# Reading the TnpV interface: what a minibinder's mutations teach

Target, transposon-encoded protein TnpV from Bacteria (possibly one domain of it): MDKYIYDDKNGLWYELQGDYYIPCLILPAEKKQPIGLWGQRHLRYLKEYRRATYITLFTSGRLNNYLADIDRQAQERMERLTEQMKRAQGITEQLKAENTLEWTQRMNNIRACAKEIVEKEIIFA

Starting binder, a 65-residue minibinder: SVSDEEEEEFEERLRERLQEELEKALEEAERVKDTGVKTVPIGPFTIRDPYGEVVELKYYIIIVN

A model of the two together, with the target as the first chain:
Amino acid sequence: MDKYIYDDKNGLWYELQGDYYIPCLILPAEKKQPIGLWGQRHLRYLKEYRRATYITLFTSGRLNNYLADIDRQAQERMERLTEQMKRAQGITEQLKAENTLEWTQRMNNIRACAKEIVEKEIIFA
Amino acid sequence: SVSDEEEEEFEERLRERLQEELEKALEEAERVKDTGVKTVPIGPFTIRDPYGEVVELKYYIIIVN
């Protein structure tokens, strides 16, 4: 009999304790997995503006995994948007070599635009 | 606005309340484990957060048969 099982219907892990499977609810405050800057910003947003969501994730033991997924989504979206905007503006390795200042300025602008999109669609949604 | 200290105090109250509800559910599970019952609820209960919002929480224990 497995020590841990996952219940798809409620999204919880369960731990075998004697005759019972007990849901893995909130742990004592310790062992915080590292969450990147995107995840940290989303956490602040949840705590302030999405109370029911925060409390549900907190009590069900899913908060860290959820925030790690937010980190991955935000990073992937940033990379995809940045590459799409590079192609649309015709930014090439040749431009980088021939006019590094202009290349840098365009890339900084692209990153700022992509950041705003990721914030609107993922972090402050 | 709610301070970090107020949020931490709320989280501790929430842990304590969940522990209480779990203990009640385990006592009930022990009483009914030989009756064919497969789950025992934890809660439902409500708790008020520092912003004044009321949240209802419910989970369950699974009895091994």

The site on the target combined a helical stretch (R44 to T59), strands carrying L12, Y14, Y20, I22 and P23, and loop residues such as D19, L25 and I26. It was therefore greasy in the middle, with basic K47 and R51 on the helix and acidic D19 in a loop. The binder met it with one long helix and a small sheet. The poses and the effects on binding all came from a structure prediction model; they are reasonable guesses, and none was measured.

Each variant below was built on the reference, meaning the best design at that point.

## 1. E7M, E11Q, R15G and A29V

All four mutations fell on the binder's helix. In the reference, E7 formed a salt bridge with the target's R51, E11 hydrogen-bonded to Y54 and rested on F58, R15 lay against I26, and A29 touched Y20.

The set was evaluated for its effect on binding to the target, and the predicted call is strongly unfavorable. The reference stayed as it was. The model found no placement it could trust, so there are no new contacts to read. Removing two acidic side chains near K47 and R51 may have hurt, but the four mutations can't be separated.

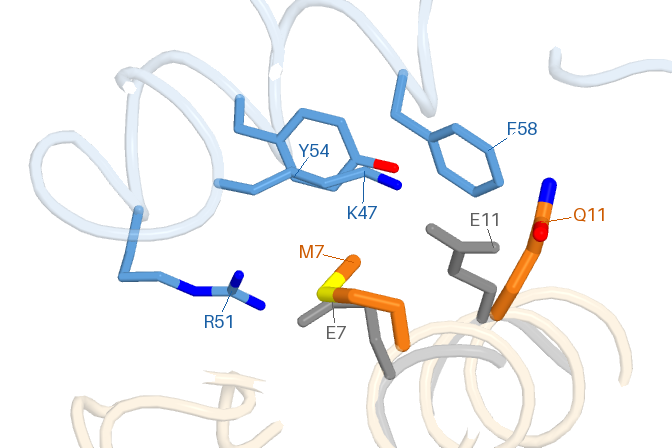
Close-up of E7M and E11Q near the target's K47, R51, Y54 and F58, with the variant laid onto the earlier pose; old side chains are gray, new ones orange and target residues blue. The close-ups each come from a single predicted structure, whose polar contacts are dashed; a bond that most other predictions lack is treated as absent in the text.

## 2. L14D

L14 sat mid-helix, its side chain against the target's F58 and T59.

Our calculations indicated that L14D disfavored complex formation with the target, so the reference was kept. D14 did little more than graze L27, and the whole pose moved. The binder's E7, F10 and E11 lost their contacts with R51, I55 and Y54, while L26 reached I22, I47 reached F58 and D49 paired with K47. The likely reason is that a charged side chain is a poor replacement for a greasy one beside F58.

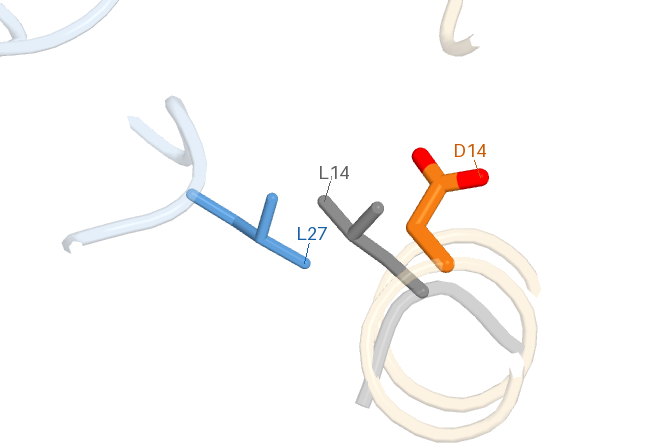
Close-up of L14D with the target's L27, the old binder laid onto the new pose.

## 3. L18I and Y59F

L18, on the helix, touched the target's I26 and T59. Y59, on the last strand, lay against L12 and L25 and hydrogen-bonded to T59.

For binding to the target, the pair was predicted to be beneficial, and both mutations were carried into the reference. I18 kept its neighbors and added L25. F59 kept L12 and L25 but, without a hydroxyl, gave up the bond to T59. That bond was probably not essential, although the pair doesn't show which mutation helped.

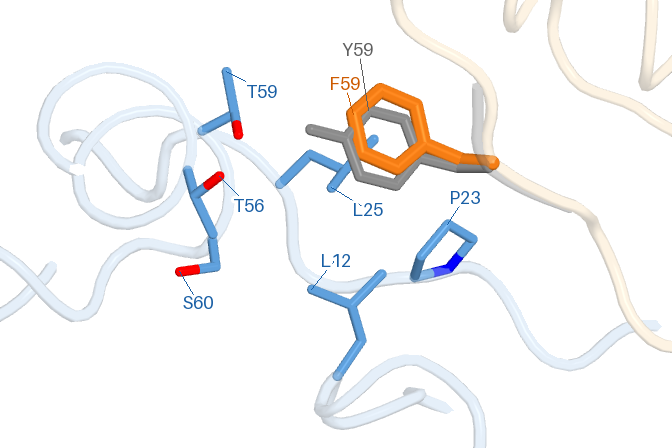
Close-up of Y59F with the target's L12, P23, L25, T56, T59 and S60.

## 4. L22A and Y51D

L22, on the helix, rested on the target's I22. Y51, in a loop, covered E48 and R51.

For L22A with Y51D, predicted binding to the target is lower, and the reference did not change. A22 had no lasting contact, and D51 only brushed R51. Contacts elsewhere also went: D4 with R44, I18 with T59, and Y60 with D7. Both new side chains are smaller, so lost coverage is a fair inference, with the blame unassigned.

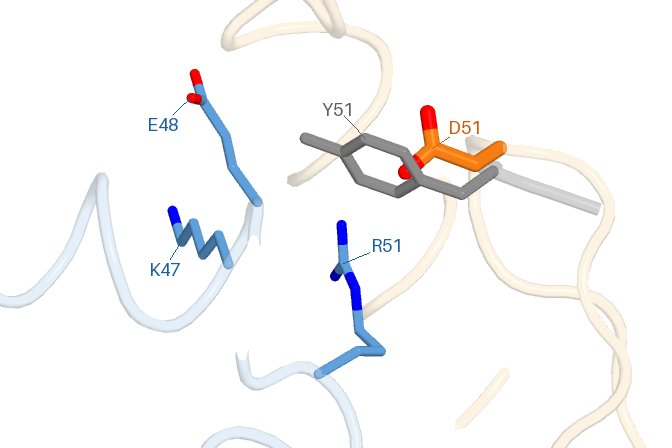
Close-up of Y51D with the target's K47, E48 and R51.

## 5. V55F

V55, on the third strand, touched the target's I55 and nothing else.

Entry — V55F, binder against the target: a predicted improvement on the running best. It became part of the reference. F55 still met I55 and now also covered R51 and A52, though D4 lost its salt bridge with R44 and I18 its contact with T59. As this was a single mutation, the gain can be credited to it, probably because the larger aromatic ring covers more of the target's helix.

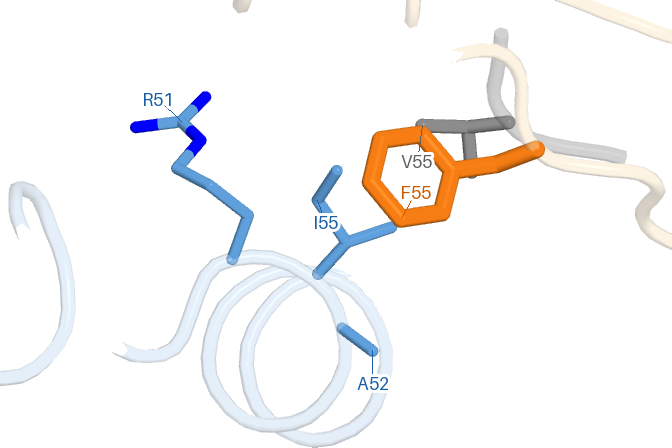
Close-up of V55F with the target's R51, A52 and I55.

## 6. E7D, L26K, A29G and V64M

Three of these were on the helix: E7 touched K47 and bridged to R51, while L26 and A29 both lay against the target's Y20. V64, in the C-terminal loop, met M1, D19, Y20 and Y21, and its backbone bonded with that of D19.

Curator note — with all four in place, the binder is predicted to bind the target worse. The reference was retained. D7 paired with K47 instead of R51, K26 moved to I22, G29 hardly reached Y20, and M64 lost Y20 but kept its backbone bond. I18 regained T59. Weaker cover over Y20 is the common thread, but no single mutation can be blamed.

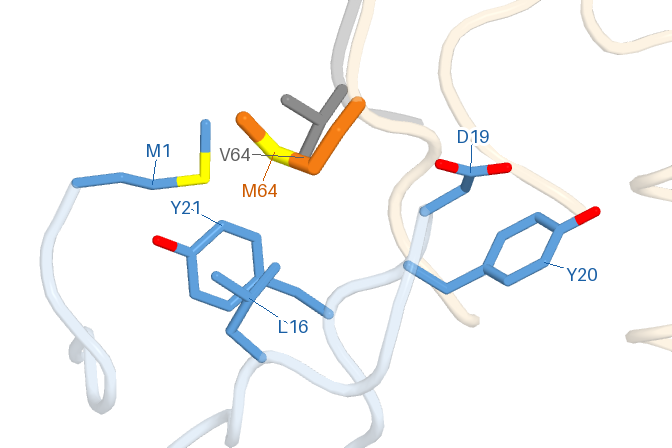
Close-up of V64M with the target's M1, L16, D19, Y20 and Y21.

## 7. Y60H

Y60, on the last strand, hydrogen-bonded to the target's D7 and N10, lay against N10 and Y14, and made a backbone bond to Y14.

Y60H was evaluated for its effect on binding to the target, and the predicted call is neutral. The reference therefore kept Y60. H60 held only a hydrogen bond to Y14, while I18 touched T59 again. The contacts with D7 and N10 looked plentiful, but they were probably worth little overall.

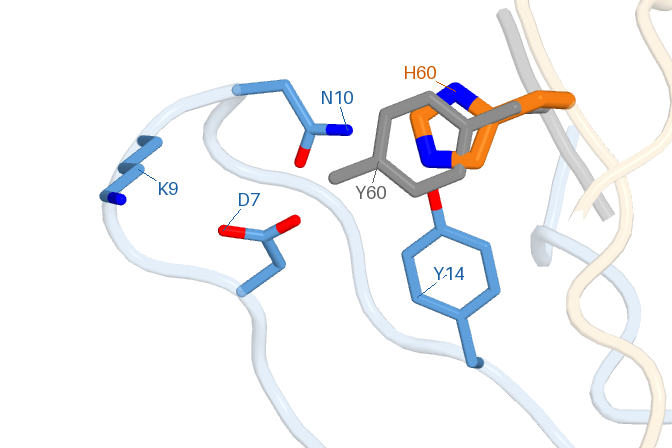
Close-up of Y60H with the target's D7, K9, N10 and Y14.

## 8. R15E, K38P, L57F and Y60H

R15, on the helix, lay against the target's I26. K38, in a loop, had no lasting contact. L57, on the third strand, just reached I55, and Y60 had the contacts described in the previous variant.

Our calculations indicated that this set favored complex formation with the target, and all four mutations entered the reference. E15 touched F58 as well as I26, F57 settled against I55, H60 bonded to Y14, and I62 gained Y21. P38 still touched nothing. Y60H had been neutral alone, so the gain probably came from elsewhere in the set, perhaps from the larger ring at 57.

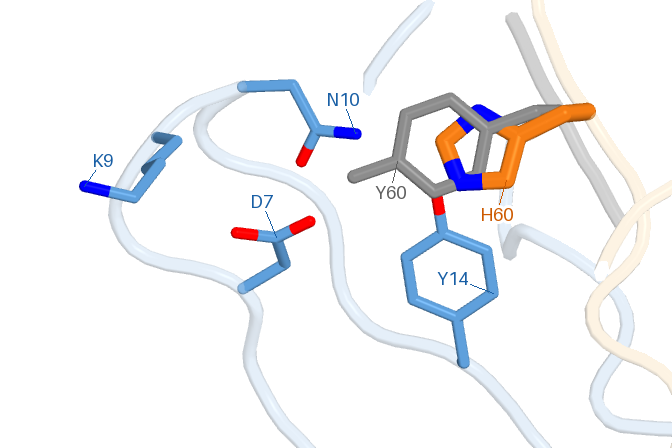
Close-up of Y60H, within this set, with the target's D7, K9, N10 and Y14.

## 9. I18S

I18, the helix residue introduced earlier, now rested on the target's L25.

For binding to the target, I18S was predicted to be harmful, and the reference held. S18 made no lasting contact. A small polar side chain probably can't replace a greasy one beside L25.

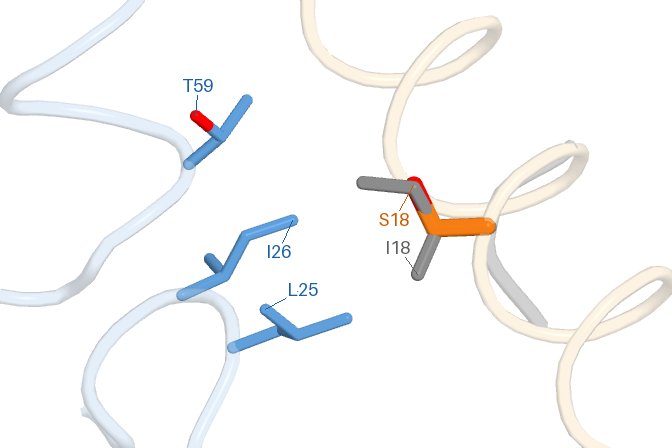
Close-up of I18S with the target's L25, I26 and T59.

## 10. E11H and A29T

E11, on the helix, bridged to the target's K47, hydrogen-bonded to Y54 and lay on F58. A29, further along, touched Y20.

For E11H with A29T, predicted binding to the target is lower, leaving the reference in place. H11 kept Y54 and F58 but lost the salt bridge, and T29 still met Y20. Y51 gained E48, while I18 lost L25, E30 lost its backbone bond to Y20, and K33 lost its salt bridge with D19. Losing the negative charge opposite K47 is a plausible cause, but A29T may have contributed.

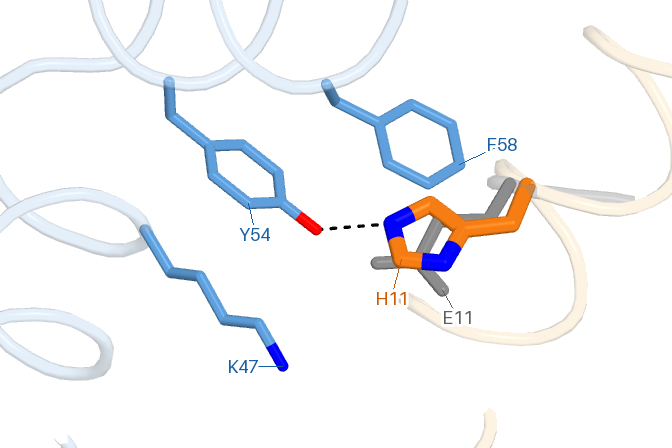
Close-up of E11H with the target's K47, Y54 and F58.

## 11. E11I and L22W

E11 had the same three partners, K47, Y54 and F58. L22, also on the helix, rested on the target's I22.

Entry — E11I with L22W, binder against the target: a large predicted regression from the running best. The reference was unchanged. The model gave no dependable pose, so the contacts can't explain the result. Isoleucine can neither pair with K47 nor hydrogen-bond through its side chain, and tryptophan is much bulkier than leucine; either could be at fault.

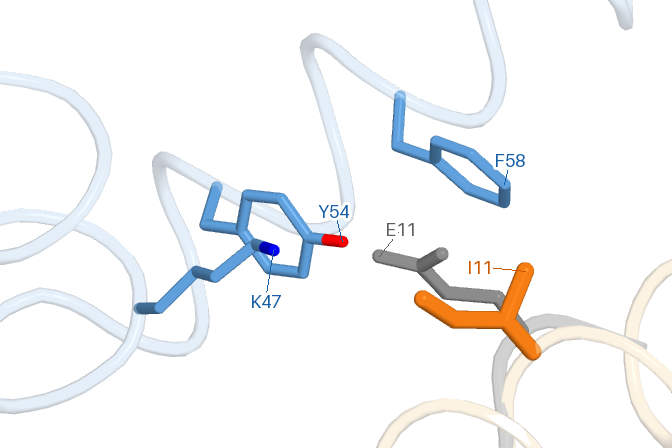
Close-up of E11I with the target's K47, Y54 and F58, the variant laid onto the earlier pose.

## 12. F10W, E15R, F57I and H60E

On the helix, F10 lay on the target's I55 and E15 on I26 and F58. On the strands, F57 met I55 and H60 hydrogen-bonded to Y14.

Curator note — with these four in place, the binder is predicted to bind the target worse. The reference stood. W10 kept I55, R15 lost F58, I57 only skimmed I55 and T59, and E60 only skimmed Y14 and P23. E53 gained R51 and F59 gained T59, but I61 lost I22 and I62 lost Y21. Thinner contact at 15, 57 and 60 fits the result without singling one out.

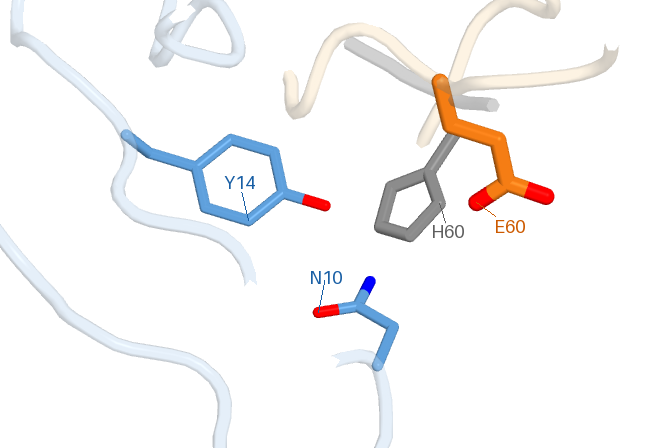
Close-up of H60E with the target's N10 and Y14.

## 13. D49N

D49, on the second strand, formed a salt bridge with the target's R51 and lay against it.

D49N was evaluated for its effect on binding to the target, and the predicted call is strongly unfavorable. The reference was kept. N49 had no lasting contact and the pose shifted: F55 lost R51 and A52, and E7 exchanged K47 for closer contact with R51, while Y51 picked up A52. Asparagine is nearly the same size as aspartate but uncharged, so the lost charge is the likely cause.

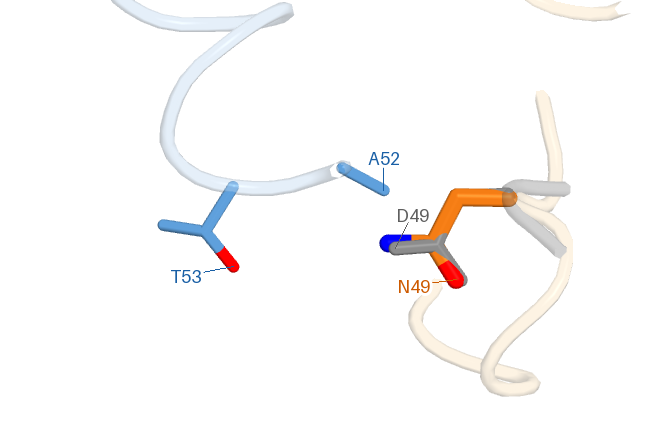
Close-up of D49N with the target's A52 and T53, the old binder laid onto the new pose.

## 14. F59W

F59, the last-strand ring introduced earlier, lay against the target's L12 and L25.

Our calculations indicated that F59W was neutral toward complex formation with the target, so the reference kept F59. W59 held both leucines and added T59. The extra contact brought no predicted gain; either large aromatic ring seems to suit this greasy patch.

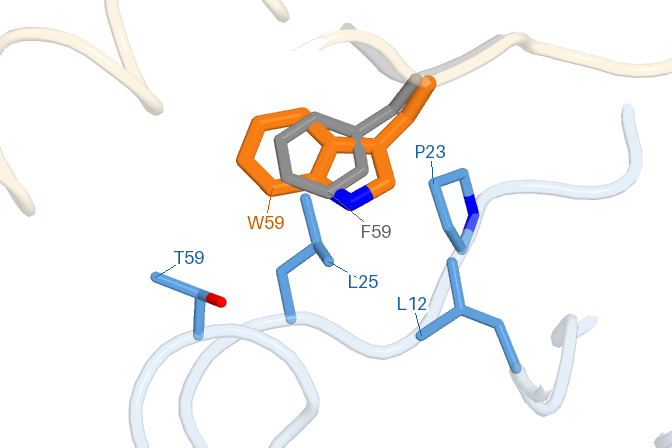
Close-up of F59W with the target's L12, P23, L25 and T59.

## 15. D4N, I18R, I42Y and I63H

D4, near the start of the helix, bridged to the target's R44, and I18 lay on L25. On the strands, I42 met P23 and I63 met Y20.

For binding to the target, the set was predicted to be severely harmful, and the reference remained. N4 lost R44, while R18, Y42 and H63 each still touched their old partner. The pose shifted, costing E7 both K47 and R51 and F10 its contact with I55; I47 and D49 gained F58, and D49 also bonded to Y54. Bringing a charge to position 18 is one suspect, since I18S also did poorly, but the set leaves this open.

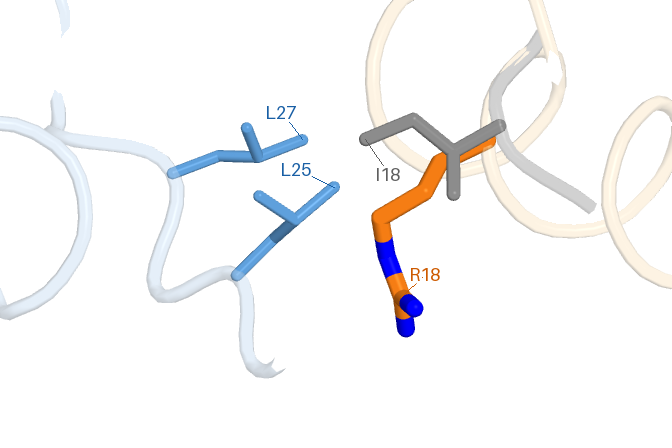
Close-up of I18R with the target's L25 and L27, the old binder laid onto the new pose.

## 16. I63V

I63, on the last strand, rested on the target's Y20.

For I63V, predicted binding to the target is steady, and the reference kept I63. V63 stayed on Y20. The two side chains are both greasy and differ little in size, which probably explains the tie.

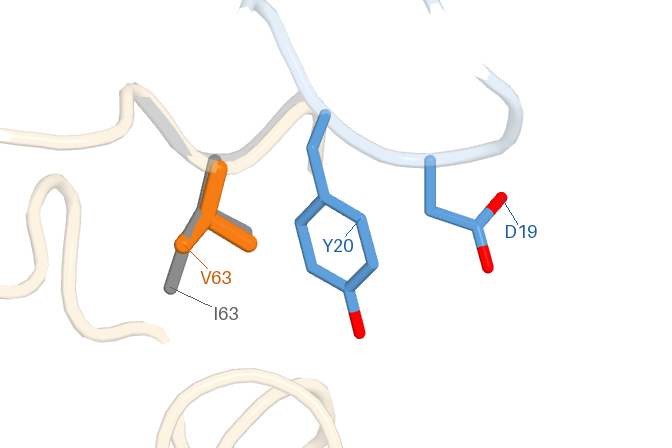
Close-up of I63V with the target's D19 and Y20.

## The best design

The overall best was the reference set by R15E, K38P, L57F and Y60H, which also carried L18I, Y59F and V55F. It was predicted to bind far better than the starting binder.

Final binder: SVSDEEEEEFEERLEERIQEELEKALEEAERVKDTGVPTVPIGPFTIRDPYGEVFEFKFHIIIVN

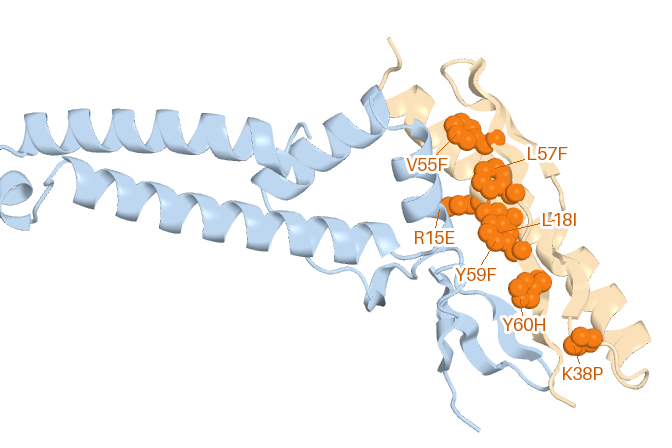
The whole final complex, with the target pale blue, the binder pale orange and the side chains that differ from the start shown as orange spheres.

## What this target wants from a binder

The predictions favor acidic side chains facing the target's basic helix. D49 opposite R51 has the clearest support, since removing its charge alone was very costly. E11 and E7 look important too, as every replacement there sat in a losing variant, but always alongside other mutations.

Between these charges, the predictions favor greasy side chains. Position 14 needs one near F58 and T59, and position 18 needs one near L25; aspartate at the first and serine at the second each failed alone. L22 is probably best left as it is, though alanine and tryptophan were tried only in company. Position 55 favors a large aromatic ring over the target's helix, and position 57 may as well.

Some positions are forgiving. Phenylalanine and tryptophan were level at 59, isoleucine and valine at 63, and tyrosine and histidine at 60.

What to avoid is polar or charged side chains in the greasy center, and loss of negative charge opposite K47 and R51. A count of contacts is also a poor guide: Y60H gave up several and F59W gained one, yet neither changed the prediction.